Scientist: A phenylalanine on a helix stands out in a site made mostly of loops on our target, DNA polymerase III subunit chi from Gammaproteobacteria.

The target sequence is: MTHVDFYVLDTTDETARLRAVCRLAQDVFSAARQLHIHTQDAPQTQRLDSLLWTFQDISFLPHAVAQTGTRTAPITLRHDYTPEAGIDVLINLAVEPPAFFSQFERVIEIVDEQPAVRKAGRTRYRFYRDRGYPLQHHPLNA

The starting minibinder, 74 residues long, is: PKKGYISSEEVERAEREAERRLGRKLTKREKSLFFMTLYFARGIGMSDEDVIEYVVKNGFAKALEYFRERYLKQ

Modelled complex:
Amino acid sequence: MTHVDFYVLDTTDETARLRAVCRLAQDVFSAARQLHIHTQDAPQTQRLDSLLWTFQDISFLPHAVAQTGTRTAPITLRHDYTPEAGIDVLINLAVEPPAFFSQFERVIEIVDEQPAVRKAGRTRYRFYRDRGYPLQHHPLNA
Amino acid sequence: PKKGYISSEEVERAEREAERRLGRKLTKREKSLFFMTLYFARGIGMSDEDVIEYVVKNGFAKALEYFRERYLKQ
Repeated sequence: MTHVDFYVLDTTDETARLRAVCRLAQDVFSAARQLHIHTQDAPQTQRLDSLLWTFQDISFLPHAVAQTGTRTAPITLRHDYTPEAGIDVLINLAVEPPAFFSQFERVIEIVDEQPAVRKAGRTRYRFYRDRGYPLQHHPLNA
Repeated sequence: PKKGYISSEEVERAEREAERRLGRKLTKREKSLFFMTLYFARGIGMSDEDVIEYVVKNGFAKALEYFRERYLKQ
């Protein structure tokens, strides 16, 4: 059954939020789990792709922007895309839970103090809660 | 520029060979562990055949642990 983890940041800086995504991606990779990152739009995909290239702890995390029928990497990211089955973890950065969220063993939600992000996060929290998914929330440093 | 990429065709080939030697289909979970193990092994210069031999002899969990640890230490 899918477990949902909400990570709560005390920042309003979107770049700090995306850097936190990179740290979480490193943790998922180090735990030997495949990750898909569902982004809101093309600019966010591009920005996160660039941050993953420069993320310090391994020089770069092994990732690819997802495309049907192309290379497979431990970390994939994309907006407006349905990932293949069999990926372990989803990080959701979109306003709504993607329709495919329940095929993952774990969904990571990342919210911060930006008003729109916080409001959408509360709506997603209620969505998962009302459907009976196991939920936990954690503080996360930017 | 991503180190250790593996094509879908290479993954499927390695999966079929592992299934042949084990005499059964891999579960969804085993396929995920196997993919990560192949990735880690390539990152330390080991072949897909080395992974398959290790998995058949030792199981998926031990194979993943072995190759992951060595990958992270380099």

Colleague: The structures and effects here all come from models, and none has been measured experimentally. The binder's second helix lies against target Phe29, Ala32, Gln34 and Pro74. Its opening loop and first helix meet the target loop around Thr72, while its fourth helix sits near target Phe29.

Scientist: Is binding better after Y5E, or not?

Colleague: Better, yes, and by a large predicted margin. In the binder's opening loop, Tyr5 rests against target His63, Arg71 and Ala73 and hydrogen-bonds to the His63 backbone. Glu5 lies against target Thr70 and Thr72 instead, and the binder shifts. Its Ile6 and Ser8 trade hydrogen bonds with target Thr72 for backbone pairing with Arg71 and Gly69. Removing the ring may let the two backbones align better. This mutant becomes the running best.

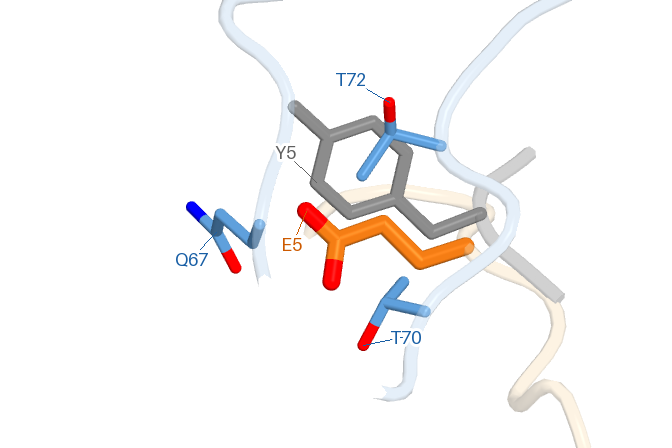
Y5E near target Gln67, Thr70 and Thr72, with the old binder laid onto the new pose, the old side chain gray, the new one orange and target residues blue. Throughout, dashed lines are the polar contacts of just the one model drawn; the text follows the consensus of the predictions, so the two can differ.

Scientist: Is this binder improved by F40W/R68N?

Colleague: It appears not; predicted binding worsens greatly. Binder Phe40, in helix 2, touches target Phe29 and Pro74, while Arg68, in helix 4, hydrogen-bonds to the Phe29 backbone. The mutant cannot be placed reliably. Tryptophan may crowd the site or asparagine may fall short, but their effects cannot be separated.

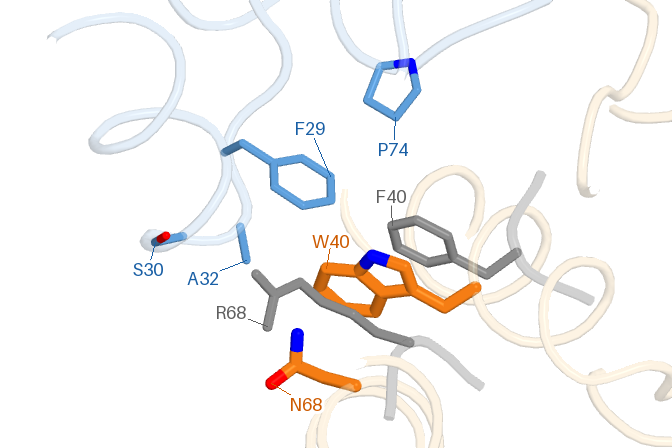
F40W/R68N beside target Phe29, Ser30, Ala32 and Pro74.

Scientist: Is the F35Q/Y39M mutant a stronger binder than the running best?

Colleague: No, it is predicted to be far weaker. On binder helix 2, Phe35 meets target Gln34, Arg71 and Ala73, and Tyr39 covers target Pro62, Thr72, Ala73 and Pro74. With both rings gone, no dependable bound arrangement emerges, suggesting that at least one supplies a broad surface these loops need.

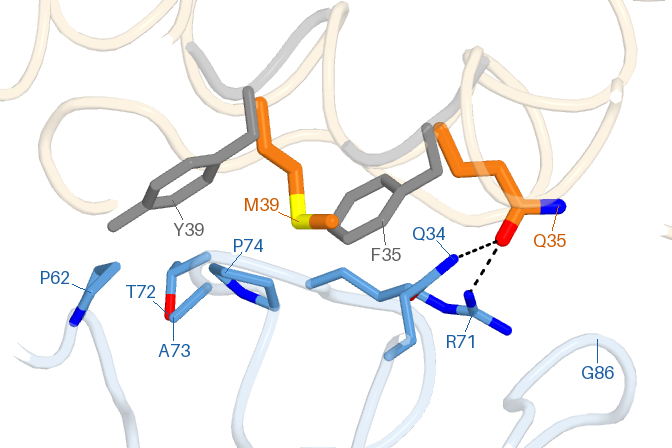
F35Q/Y39M with target Gln34, Pro62 and Arg71 through Pro74.

Scientist: How does binding shift, if at all, with Y39W?

Colleague: It shifts downward in the prediction. Binder Trp39 keeps all of the tyrosine's partners and adds a hydrogen bond to the backbone of target Thr72. That looks favorable, so the contacts don't explain the loss. The running best still carries only Y5E.

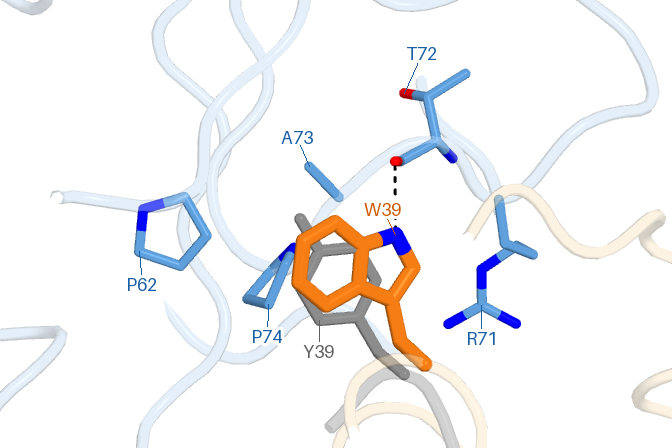
Y39W against target Pro62, Thr72, Ala73 and Pro74.

Scientist: Is binding better after S8N/Y39W, or not?

Colleague: Better, yes, as modelled. In binder helix 1, Asn8 keeps serine's backbone pairing with target Gly69 and a hydrogen bond to target Glu84, though it drops another bond to Gly69. Trp39 again bonds to target Thr72, while binder Val11 and Phe40 ease away from target Arg71 and Pro74, respectively. Since Y39W alone does worse, S8N makes the difference in this background, perhaps because its amide suits Glu84 better. Both substitutions are carried forward.

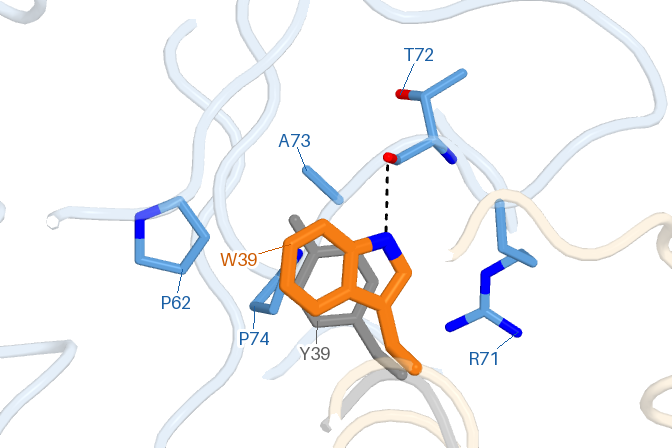
Y39W, from the S8N/Y39W mutant, with target Pro62 and Arg71 through Pro74.

Scientist: Is this binder improved by M36L?

Colleague: It appears not; computed binding falls sharply. Met36, on binder helix 2, lies across target Ala32, Arg33, Gln34 and Pro74. Leucine is also hydrophobic, but loses the Arg33 contact. Its branched shape probably follows this surface less well than methionine's long, flexible chain.

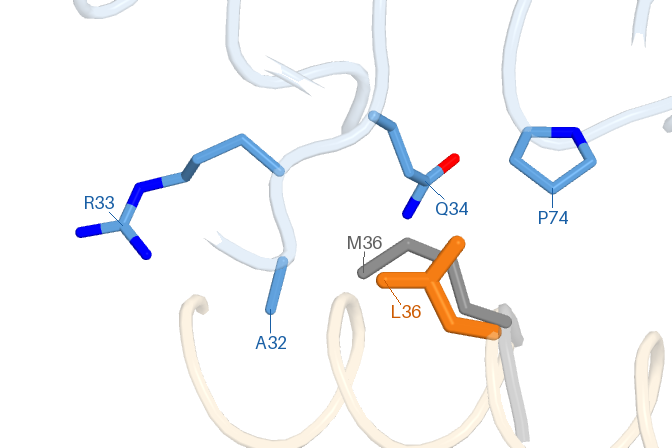
M36L among target Ala32, Arg33, Gln34 and Pro74.

Scientist: Is L33I/F35I a stronger binder than the running best?

Colleague: No, much weaker in the model. In binder helix 2, Leu33 only grazes target Ala32, and Ile33 has no lasting partner. Ile35 keeps target Arg71 but gives up Gln34 and Ala73, and binder Met36 loses target Pro74. New contacts from binder Asn8 to target Arg71 and binder Leu72 to target Phe29 don't compensate. The missing ring is a plausible cause, though this pair doesn't isolate it.

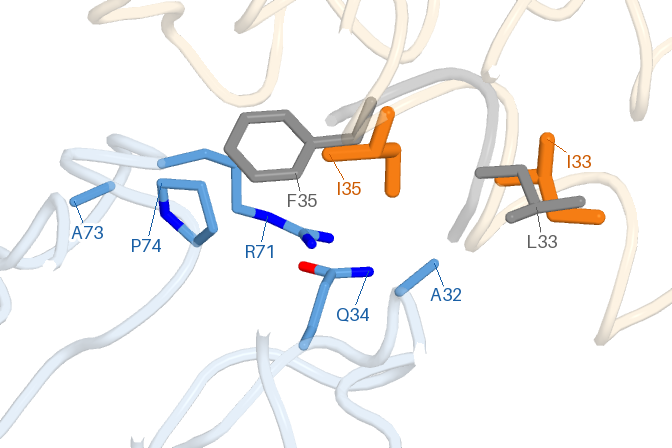
L33I/F35I near target Ala32, Gln34, Arg71 and Ala73.

Scientist: Can you tell me how binding shifts, if at all, with K31M?

Colleague: It shifts steeply downward, by prediction. The substitution removes a positive charge from binder helix 2, but neither lysine nor methionine touches the target consistently. The contacts leave this result unexplained.

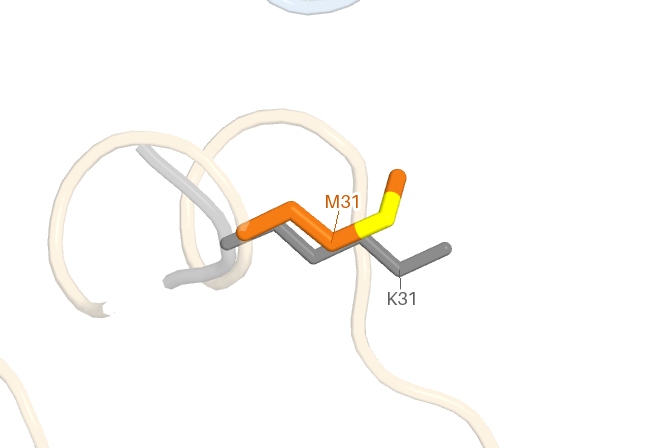
K31M, with no target residue close enough to be drawn.

Scientist: Is binding better after I6M/F35L, or not?

Colleague: It's predicted to be far worse. In the binder's opening loop, Ile6 pairs with the backbone of target Arg71, whereas the Met6 backbone bonds to target Thr72. Leu35 also moves to Thr72, abandoning the phenylalanine's partners. The binder shifts, its Glu5 loses its contacts, and its Asn8 swaps backbone pairing with target Gly69 for a different hydrogen bond. Either substitution could be unsettling the alignment along this loop.

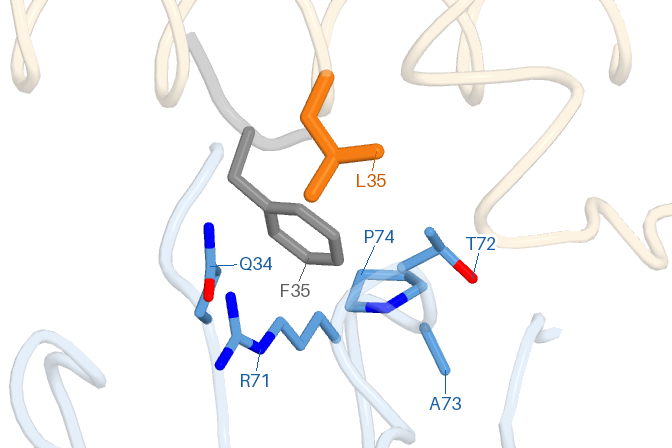
F35L with target Gln34, Arg71, Thr72 and Ala73.

Scientist: Is this binder improved by N8H/S32T?

Colleague: It appears not; modelled binding is much poorer. Binder Asn8 holds target Gly69 and Glu84, and Ser32, on helix 2, hydrogen-bonds to target Gln34 and Asp88. The mutant finds no convincing position. Both replacements can form hydrogen bonds, so the trouble may be shape, whether histidine's ring or threonine's extra methyl group.

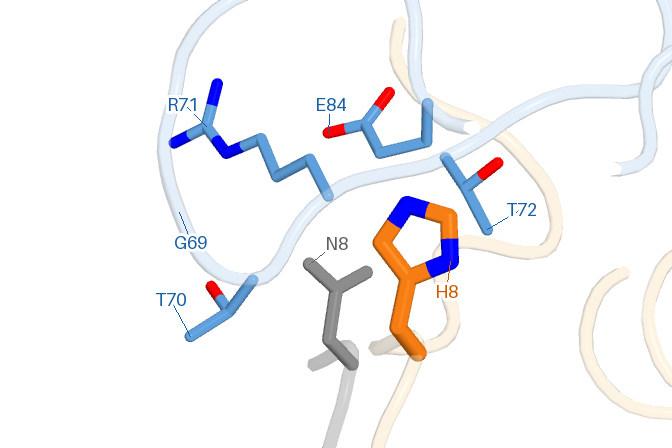
N8H beside target Gly69, Thr70, Arg71 and Glu84.

Scientist: Is V11L/L72K a stronger binder than the running best?

Colleague: Yes, it is expected to be stronger. In binder helix 1, Val11 only brushes target Arg71, while the longer Leu11 settles against it. In helix 4, Lys72 likewise turns a glancing contact with target Phe60 into packing, and binder Phe40 gains Phe60 too. Arginine and lysine have hydrocarbon stretches behind their charges, which may explain why these pairings work. Neither substitution earns the credit alone, and both join the running best.

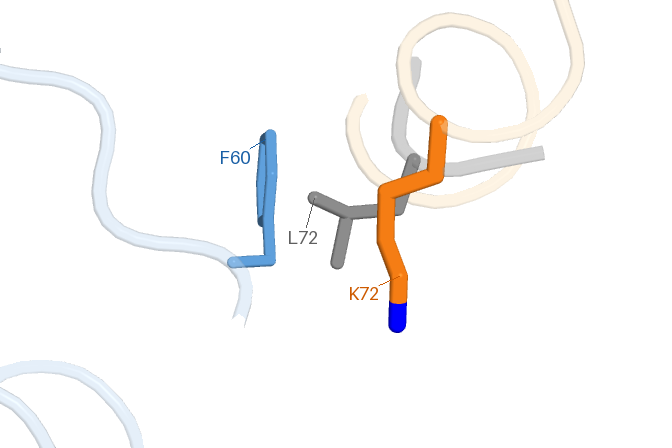
L72K next to target Phe60.

Scientist: How does binding shift, if at all, with S32L?

Colleague: It shifts far downward in the model. Leucine has no hydroxyl to replace the hydrogen bonds from binder Ser32 to target Gln34 and Asp88, and no trustworthy complex results. A bulky, oily group probably fits badly against this polar patch.

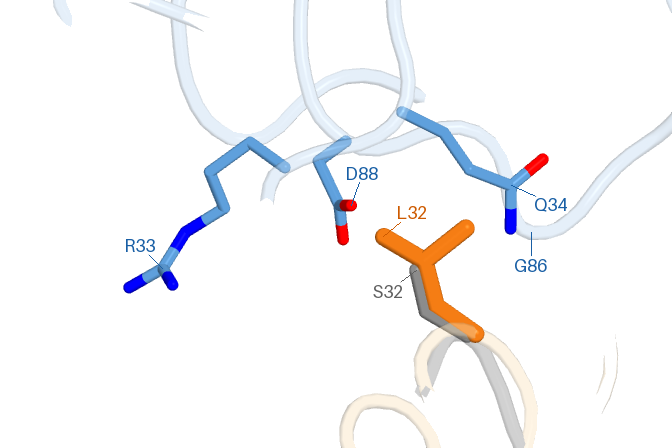
S32L, laid onto the earlier design's pose, near target Arg33, Gln34, Gly86 and Asp88.

Scientist: Is binding better after N8K, or not?

Colleague: Not better; the prediction is much worse. Binder Lys8 keeps the backbone pairing with target Gly69, but loses asparagine's close fit there and its hydrogen bond to target Glu84. No salt bridge replaces that bond, suggesting that length and geometry matter more here than opposite charge.

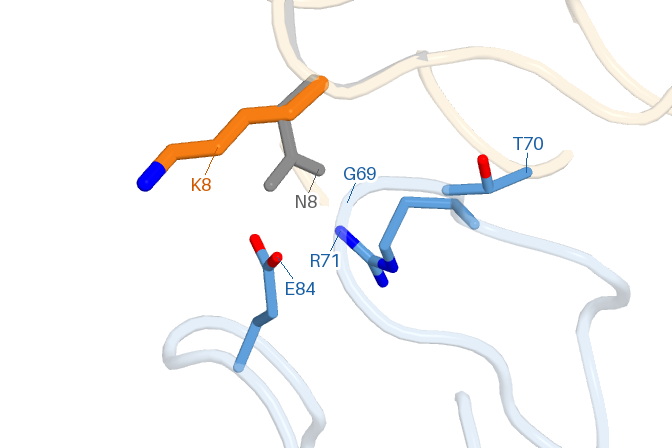
N8K with target Gly69, Thr70, Arg71 and Glu84.

Scientist: Is this binder improved by R29V/R68Q?

Colleague: It appears not; predicted binding worsens. Arg29, on binder helix 2, forms a salt bridge with target Asp88, bonds to the backbone of target Ala32 and lies against target Arg33. Valine keeps only a faint touch on Arg33. Binder Arg68 now rests on target Phe29 and Phe60, and glutamine keeps just Phe60, although binder Met36 picks up Phe29. Lost reach at either position could be responsible.

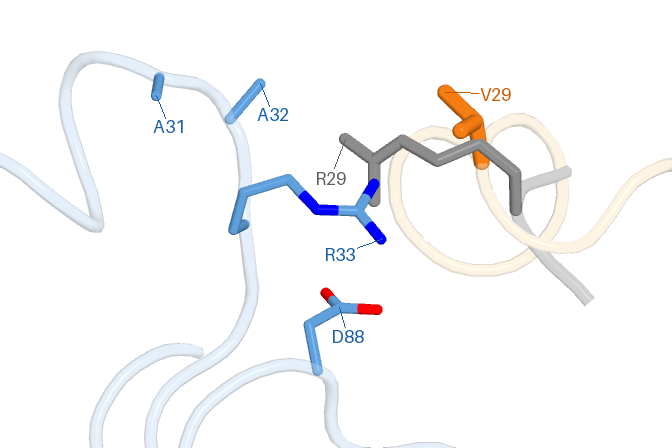
R29V near target Ala31, Ala32, Arg33 and Asp88.

Scientist: Is M36L/K72G a stronger binder than the running best?

Colleague: No, weaker, as computed. This time binder Leu36 keeps all of methionine's partners, so losing target Arg33 is not a constant feature of leucine here. Gly72 has no side chain to lay on target Phe60, and binder Phe40 loses target Phe60 and Pro62. Thinner packing there may contribute, as may leucine's shape.

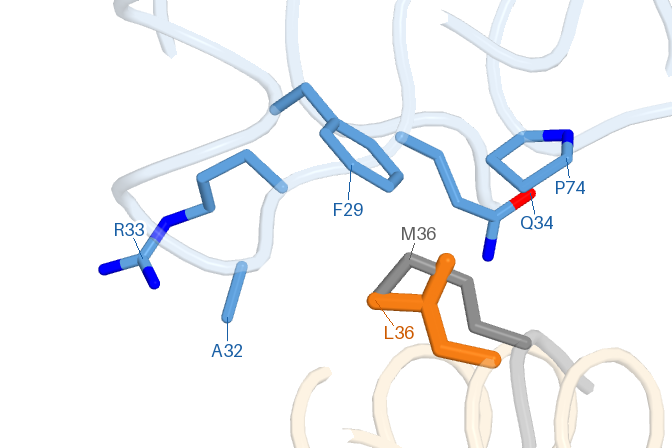
M36L beside target Phe29, Ala32, Arg33, Gln34 and Pro74.

Scientist: Can you tell me how binding shifts, if at all, with N8T/R29M?

Colleague: Predicted binding shifts a long way down. Binder Thr8 bonds to target Gly69 but no longer to Glu84. Met29 stays against target Arg33, removing a pairing of like charges, but forfeits the bonds to target Asp88 and Ala32. These polar losses seem to outweigh gains elsewhere, including a salt bridge from binder Lys28 to target Glu105.

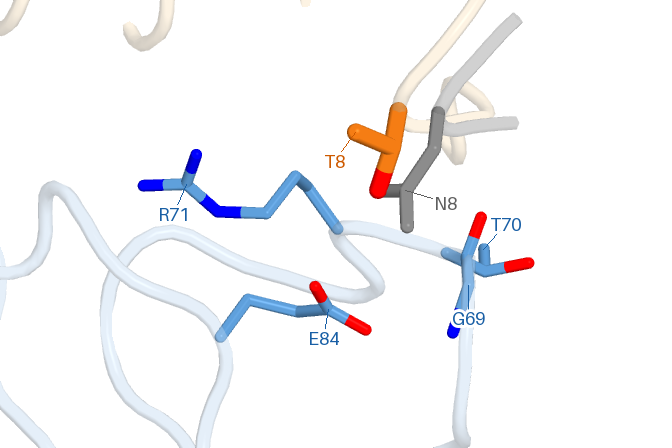
N8T alongside target Gly69, Thr70, Arg71 and Glu84.

Scientist: Is binding better after F35I alone, or not?

Colleague: It's far worse in the prediction. Binder Phe35 spans target Gln34, Arg71 and Ala73, while isoleucine reaches only Gln34. This isolates position 35 and suggests that being hydrophobic is insufficient: the ring appears to bridge two separate stretches of the target.

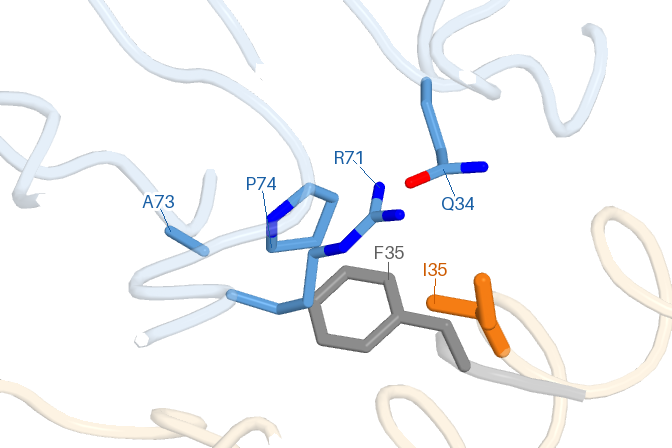
F35I among target Gln34, Arg71, Ala73 and Pro74.

Scientist: Is this binder improved by L11P/R68Y?

Colleague: It appears not; modelled binding drops heavily. Binder Pro11 loses leucine's hold on target Arg71, and Tyr68 keeps target Phe29 but not Phe60. Binder Ile6 and Asn8 lose their backbone pairing with the target, and Glu5 leaves target Thr70. Proline lacks a backbone amide hydrogen and may distort helix 1, though the tyrosine could share the blame.

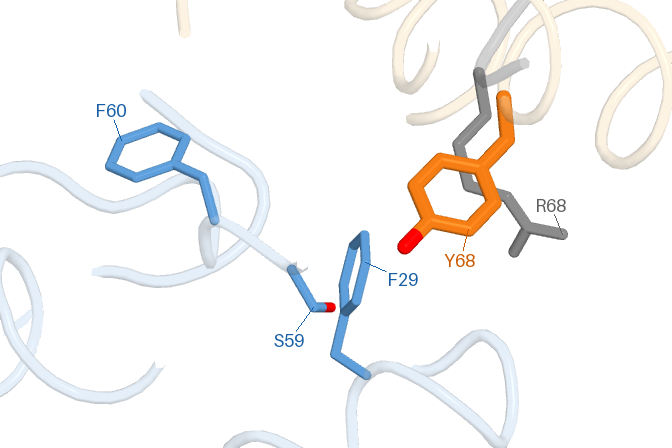
R68Y near target Phe29, Ser59 and Phe60.

Scientist: Is R29Q/S32Q a stronger binder than the running best?

Colleague: No, it is expected to be far weaker. Binder Arg29 and Ser32 both engage target Asp88, and with both replaced, the binder's placement becomes uncertain. Glutamine lacks arginine's charge and is much longer than serine, so polarity alone probably cannot satisfy this patch.

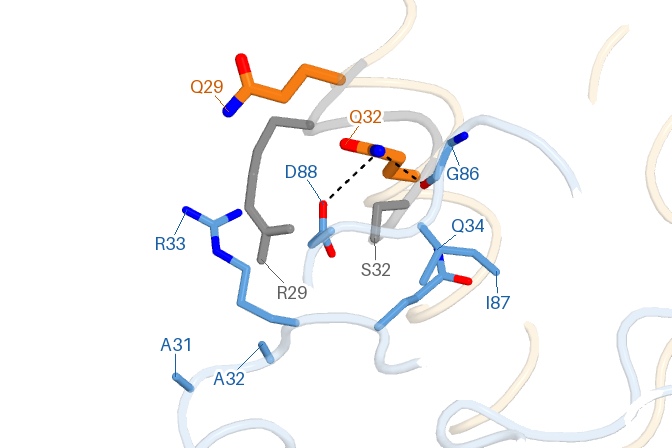
R29Q/S32Q with target Ala32, Arg33, Gln34 and Asp88.

Scientist: Which design comes out best overall?

Colleague: The one carrying Y5E/S8N/V11L/Y39W/L72K. It is predicted to bind far better than the start, with a confidently modelled interface.

Its sequence is: PKKGEISNEELERAEREAERRLGRKLTKREKSLFFMTLWFARGIGMSDEDVIEYVVKNGFAKALEYFRERYKKQ

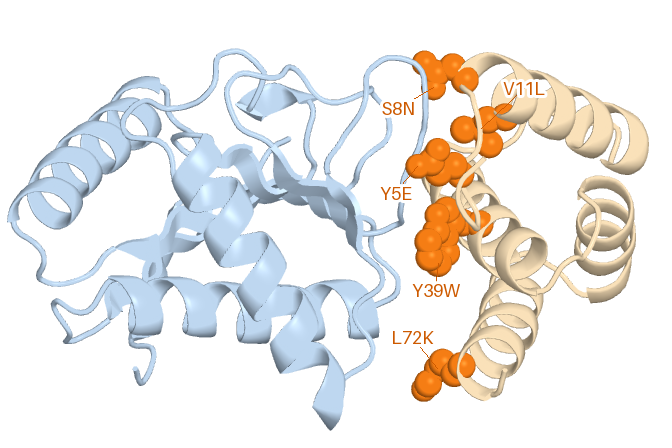
The whole final complex, with the target pale blue, the binder pale orange and side chains that differ from the start as orange spheres.

Scientist: So what does this target want from a binder?

Colleague: The predictions favor a second helix with a positive Arg29 and a small, polar Ser32 facing target Asp88, an aromatic Phe35 spanning target Gln34 and Arg71, and a flexible Met36 beside it. Binder Trp39 and Phe40 add rings around target Pro62, though Trp39 comes out ahead only when paired with Asn8.

Along the target loop from Gly69 to Thr72, they favor backbone pairing, with glutamate over tyrosine at binder position 5 and Asn8 also reaching target Glu84. Binder Leu11 and Lys72 are favored as a pair, lying on target Arg71 and Phe60, respectively.

They argue against leucine at binder position 32 or 36, losing the ring at 35, lysine at 8 and, for reasons the contacts don't reveal, methionine at 31. Replacing Arg29 or Arg68, or putting proline in helix 1, also looks unfavorable, though that evidence comes only from paired substitutions.